Designing a minibinder for a Streptococcus ferus thioesterase superfamily protein

A histidine ends an exposed strand of our target, a thioesterase superfamily protein from Streptococcus ferus, with its backbone open to a partner strand. All structures and binding effects here are computed rather than measured.

The target sequence: MILFSKPFKALPQHSARSQGSGGLDVLATPSLVAFMENVAYDFLEKQLDAGQTSVGVSLDLEHLAPTKIGRTIKVNLLEHSQEGRKNHFSLEAFDGDKRIGKALHTRVCVDHQRFLEQLN

The starting 67-residue binder: SDLFKARARVVNVLERDEDGREYWARIMTDVHRDPETGEWVGRRTVEYVRNGELVIEAEDFPAESPF

In silico complex, binder last:
Amino acid sequence: MILFSKPFKALPQHSARSQGSGGLDVLATPSLVAFMENVAYDFLEKQLDAGQTSVGVSLDLEHLAPTKIGRTIKVNLLEHSQEGRKNHFSLEAFDGDKRIGKALHTRVCVDHQRFLEQLN
Amino acid sequence: SDLFKARARVVNVLERDEDGREYWARIMTDVHRDPETGEWVGRRTVEYVRNGELVIEAEDFPAESPF
């Protein structure tokens, strides 16, 4: 069962060329990482109380296939579990019917004010 | 084909500077194929904020298959 899903259009700024990781106009691995993180972030943000948010701790992505710039990919959240403040996610990404990535991701719920104080 | 496959691991760590001030560092390790040689190569990227400015440092290294 898909718990949550978001589409992302692969724009030129998301390309391997634009990010200095290659000369091809394909979706860069760091951009796919960011899309995966965003899906988990949005899922939690909708459920958290006012004054709370989450921060990413780790992400492990297998980037399995290339995607041309201009394509829209779909990132699906498949699993979510909680262990105290830690939240664990399993995600997959698709370009059409082709799975292009899978990831395990961990986020920690924090007080928004407390987190901002740590950035000072 | 394995030529386009990559594996990325990201961690965000809370570090301390020499004055004891805490700051976040984002460390990404990306392992991919060199398109010219076909060999596995890694790139480590460290990203943090210093004096209000984003700092990005990167280093390439030889790697083995991450699969």

The binder's first strand pairs A6, A8, V10 and N12 with the backbone of target H63, L61, L59 and V57, respectively. Binder R7 and R26 form salt bridges with target D60 and E37. This is our initial working design, and each mutant is built from and judged against the best design so far.

1. Is binding preserved in the A8P, V10L, E22D mutant? No, it is predicted to fall sharply. The mutant cannot be placed reliably on the target, so we must reason from the old contacts. Binder A8 and V10 pair with target L61 and L59, while binder E22 has no stable partner. Proline lacks the amide hydrogen used in strand pairing, making A8P the likeliest cause.

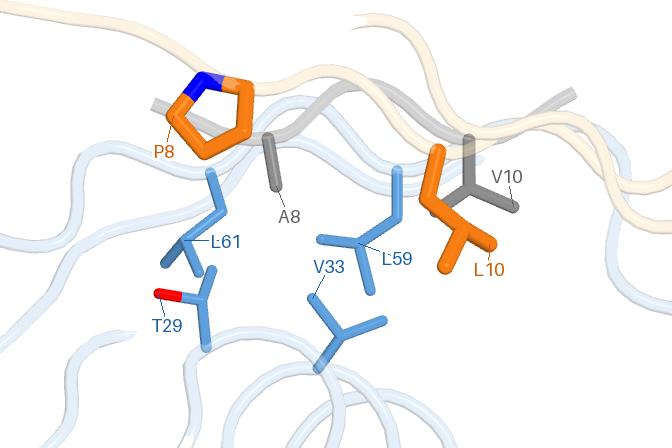
A8P and V10L with target T29, V33, L59 and L61, showing old side chains in gray, new ones in orange and target residues in blue. Dashes in these pictures mark polar contacts in a single prediction; the discussion ignores those that don't recur across predictions.

2. How do V11M, W24V and F67K alter the interaction? It is greatly diminished in the prediction. Binder M11 settles against target S58, but V24 gives up the tryptophan's faint contact with target F115, and K67 leaves target E62. Binder R7 also switches its salt bridge from target D60 to E62. Losing the aromatic rings may outweigh what methionine adds.

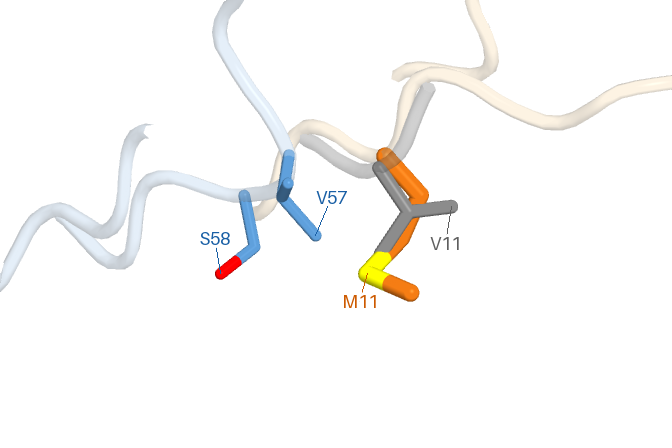
V11M with target V57 and S58.

3. Could you say whether R7E with R26K is a favourable change? No, it is predicted to be very unfavourable. No dependable bound arrangement emerges. Glutamate at binder position 7 would face the acidic target D60 and E62, so repulsion is plausible, and the shorter K26 may reach target E37 less easily than arginine.

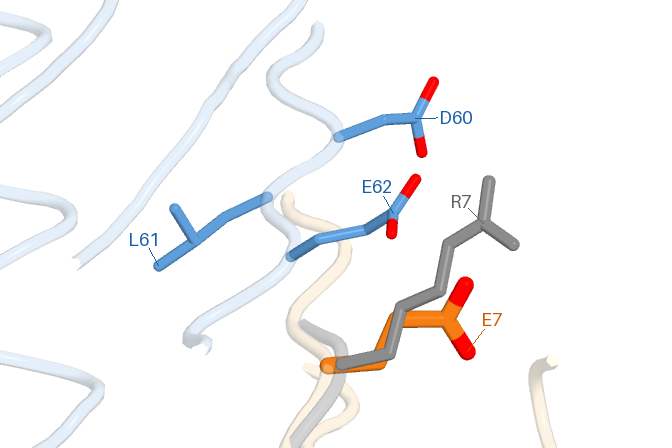
R7E with target D60, L61 and E62.

4. Might A6N, A8F and F67R make this a weaker binder? Yes, it is modelled as much weaker. Strand pairing survives, and binder F8 reaches target T29 and V33. However, binder R26 loses target E37, binder M28 loses target P30, and R67 leaves target E62. The bulky ring may displace the binder's second strand.

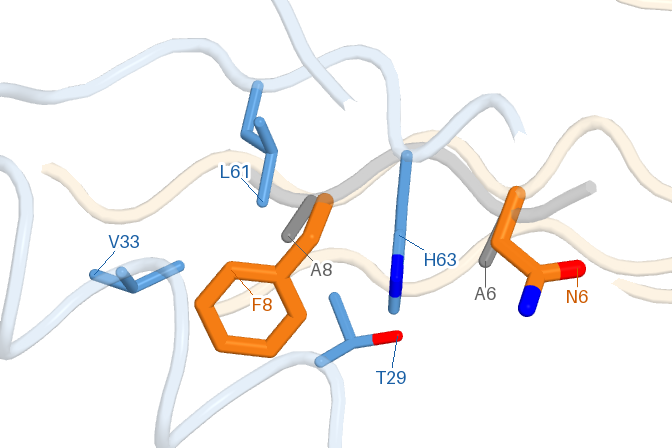
A8F and A6N with target T29, V33, L61 and H63.

5. Is the K5F, L14V, F67H mutant an improvement on the working design? No, the prediction is a large step backward. Binder F5 lies against target L64 as lysine does, and binder position 14 has no lasting contact either way. The only evident loss is between binder position 67 and target E62, which hardly explains so large a drop.

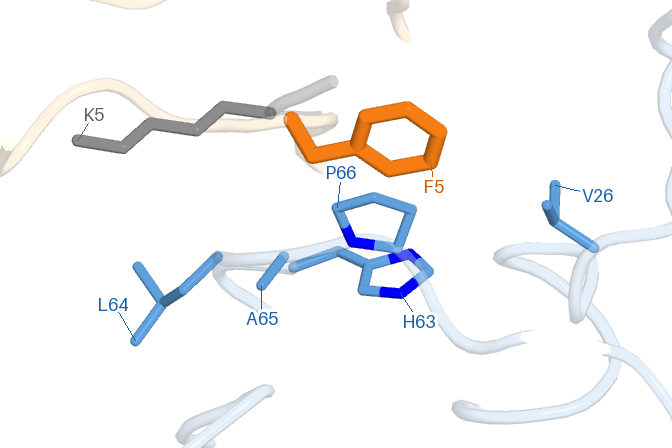
K5F with target V26, H63, L64, A65 and P66.

6. How would you characterise binding after A6D, E22L and F67L? It is computed to be severely impaired. Binder D6 stays paired with target H63, and L22 only grazes the target's C-terminus. Binder K5 and L67 lose target L64 and E62, respectively, and the salt bridge from binder R7 to target D60 breaks. These losses may add up.

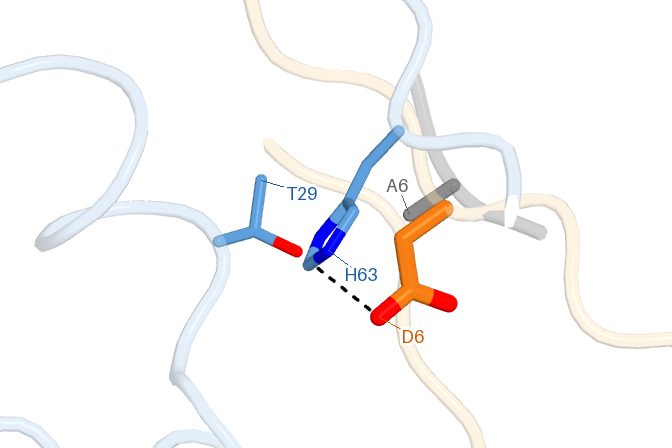
A6D with target T29 and H63.

7. Does binding survive F4Y, K5H and F67Y intact? No, predicted binding is much reduced. Binder Y4 extends its contact from target P66 to H63 and A65, but H5 lets go of target L64 and Y67 merely brushes target E62. Broader contact at position 4 apparently cannot compensate.

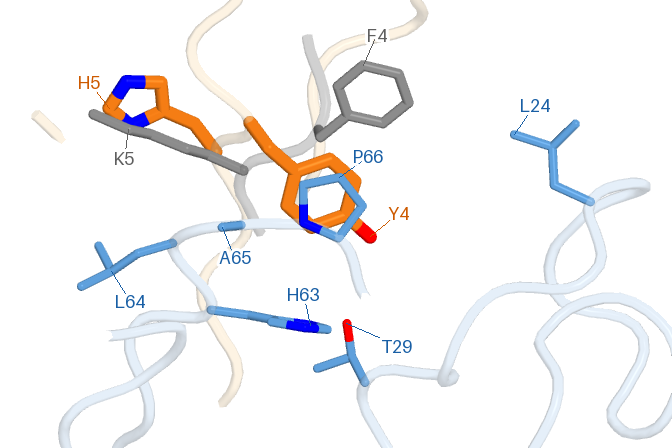
F4Y and K5H with target L24, T29, H63, L64, A65 and P66.

8. What do A6Q and D30I do to the interaction? They are predicted to enhance it, and this mutant becomes the working design. Binder Q6 stays paired with target H63 and adds a hydrogen bond to target T29. Binder I30 rests on target T29 and P30, whose methyl group and ring plausibly suit it better than the unengaged aspartate. Binder F4 also spreads across target H63, L64 and A65. Neither replacement can take sole credit.

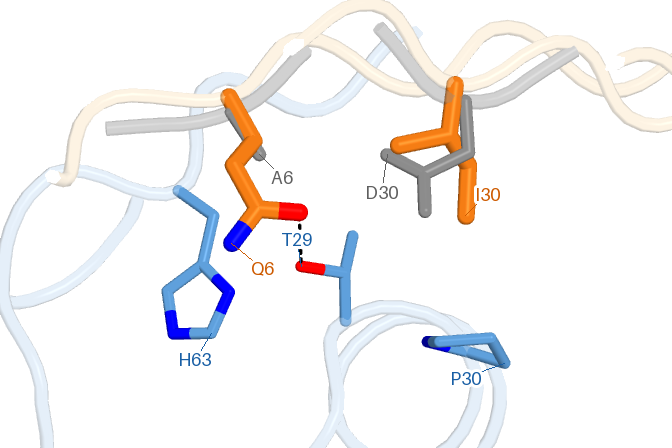
A6Q and D30I with target T29, P30 and H63.

9. Would you call F4V, R7H and F67Y favourable? No, they are modelled as strongly unfavourable. Where binder F4 covers target H63 through P66, valine reaches only P66. Binder H7, shorter than arginine and mostly uncharged, loses the salt bridge to target D60. Since Y67 still meets target E62, suspicion falls mainly on the other replacements.

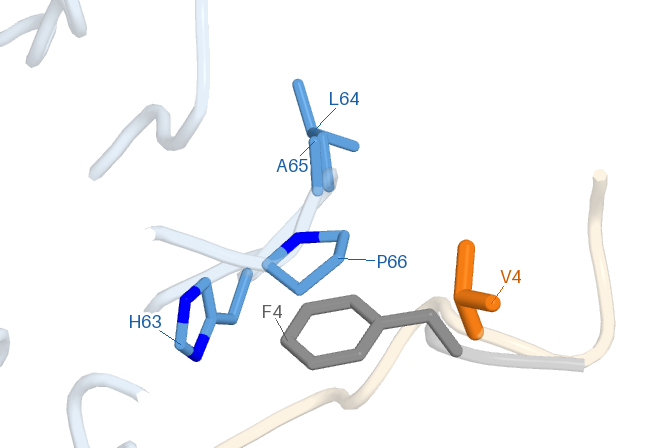
F4V with target H63, L64, A65 and P66.

10. Do Q6A, E22L and I30L weaken the binder? No, it is predicted to be about equivalent, and the working design stays. Binder A6 touches target T29 without the hydrogen bond, and L30 keeps target T29 but loses P30. Meanwhile, binder L22, N12 and W24 gain contact with target Q118, G56 and V55, respectively. Gains and losses may cancel.

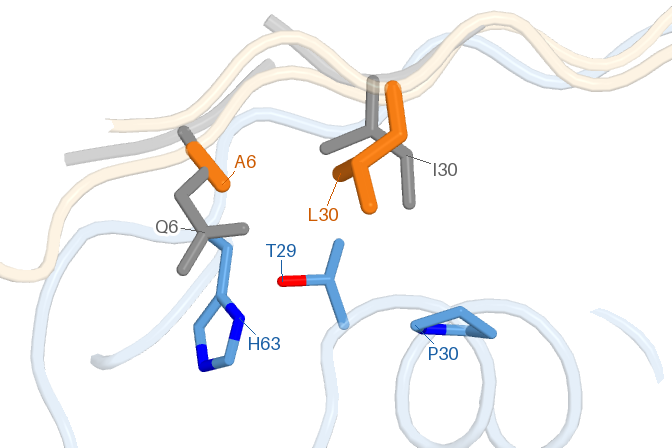
Q6A and I30L with target T29, P30 and H63.

11. Does the Q6A, N12S, I30D mutant improve on the working design? No, it is a major predicted setback. Reverting binder positions 6 and 30 removes their hold on target T29 and P30, and binder F4 loses its broader reach. Binder S12 keeps the hydrogen bonds to target G56 and V57. Since mutant 10 tolerates A6, the aspartate seems the likelier problem, though N12S may contribute.

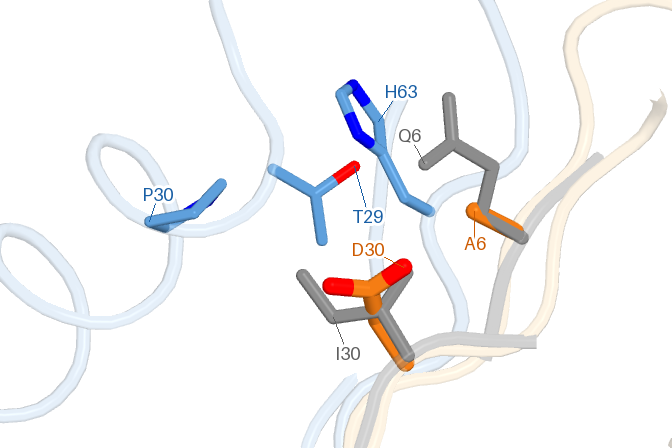
Q6A and I30D with target T29, P30 and H63.

12. What is the binding outcome of Q6L, N12S and M28Y? Modelled binding is badly impaired. Binder L6 touches target T29 but loses that hydrogen bond, while S12 keeps its own bonds. Binder M28 nestles against target P30 and V33, whereas Y28 finds no stable contact, and neighbouring I30 disengages too. A rigid ring may fit this patch less well than flexible methionine.

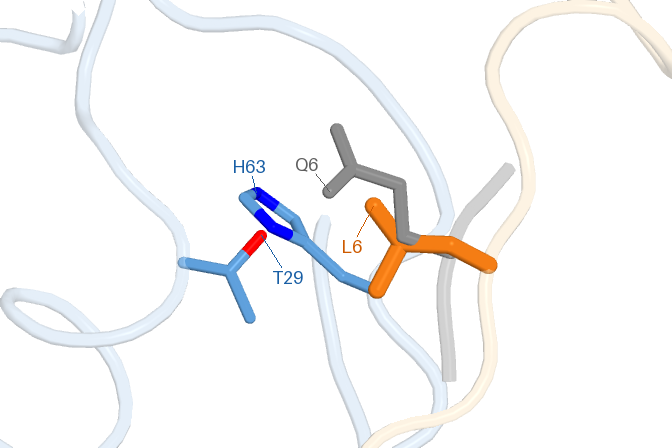
Q6L with target T29 and H63.

13. Are Q6N, R9W and I30L favourable for binding? No, they are predicted to be unfavourable. Binder N6 still hydrogen-bonds to target T29, but R9W trades a salt bridge with target D60 for a hydrogen bond, and L30 again misses target P30. Lost charge pairing and a poorer fit at position 30 could both contribute.

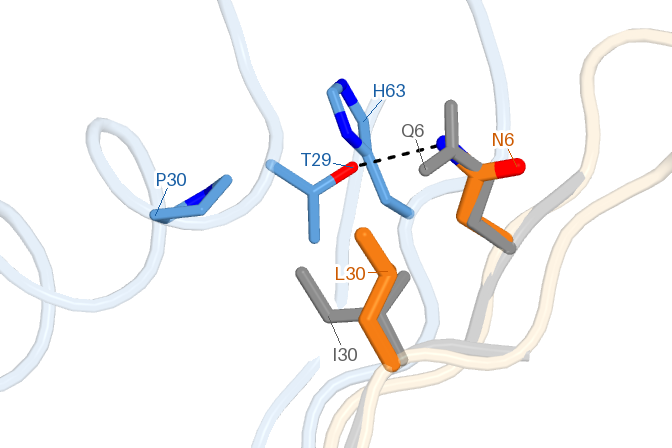
Q6N and I30L with target T29, P30 and H63.

14. Should we expect a weaker binder from V10R, N12G and M28Y? Yes, the prediction is far weaker. Binder R10 gains a salt bridge to target E37, but binder R9 loses its own to target D60. Binder G12 gives up the hydrogen bond to target G56, and Y28 touches target P30 without reaching V33. The new charge pair apparently cannot repay these losses.

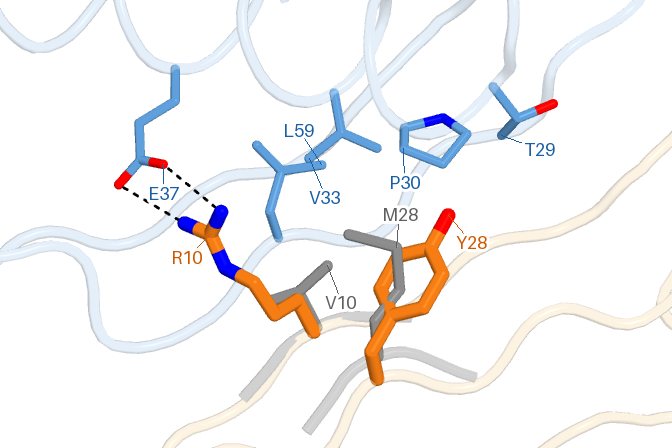
V10R and M28Y with target T29, P30, V33, E37 and L59.

15. Are F4N, A8T and F67A an advance on the working design? No, they are computed to be a long step backward. Binder T8 adds contact with target T29 and L61, but N4 retains only target P66, and A67 leaves target E62. Binder R7 also loses its salt bridge to target D60. Removing the aromatic rings from the binder's loops is a plausible cause.

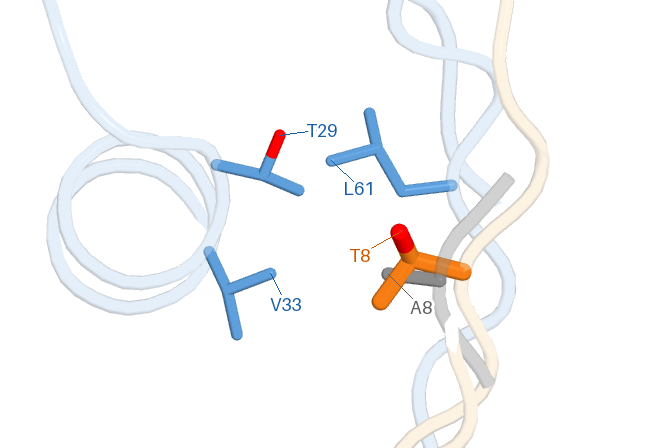
A8T with target T29, V33 and L61.

16. How does binding fare with V13F, E22L and A25V? It is predicted to improve, and this mutant becomes the working design. Unlike glutamate, binder L22 leans on target Q118 and makes a backbone hydrogen bond with target N120. Binder V10, N12 and L14 settle against target L59, G56 and F115, although W24 leaves target L119. Binder positions 13 and 25 stay clear of the target, but their strand-favouring replacements may steady the sheet, so leucine alone cannot be credited.

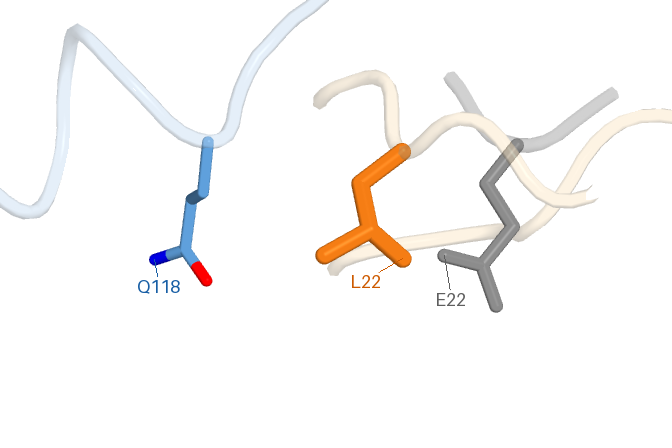
E22L with target Q118.

The best design overall is mutant 16, which carries A6Q, V13F, E22L, A25V and D30I. It is predicted to bind far better than the start, with a confidently modelled interface.

Its sequence: SDLFKQRARVVNFLERDEDGRLYWVRIMTIVHRDPETGEWVGRRTVEYVRNGELVIEAEDFPAESPF

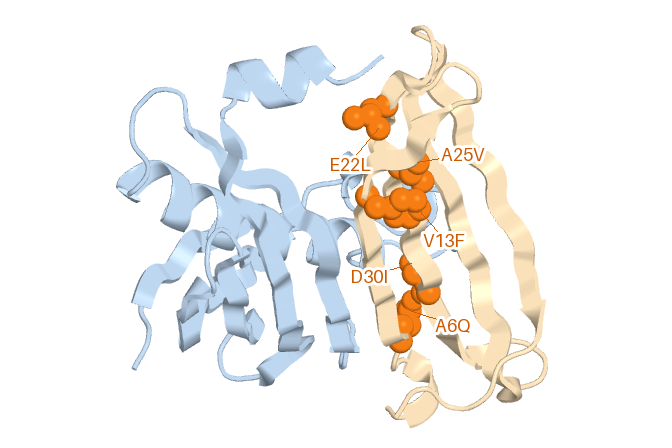
The whole final complex, with the target pale blue, the binder pale orange and side chains that differ from the start as orange spheres.

What, then, does this target want? The predictions favour a binder strand paired with target V57 through H63, using positions 6, 8, 10 and 12. They favour glutamine at 6 for target T29, a small alanine at 8, valine at 10 and asparagine at 12. Arginines at binder positions 7, 9 and 26 complement the acidic target D60 and E37.

Around that strand, they favour nonpolar side chains: binder F4 over target H63 through P66, binder M28 and I30 around target P30, and binder L14, L22 and W24 near the target's C-terminal helix. Binder F67 is worth keeping against target E62, since every mutant lacking it fares far worse.

They discourage proline or added bulk at binder position 8, an acid at 7 or 30, tyrosine at 28 and a small residue at 4. Because every mutant combines replacements, each of these preferences remains an inference.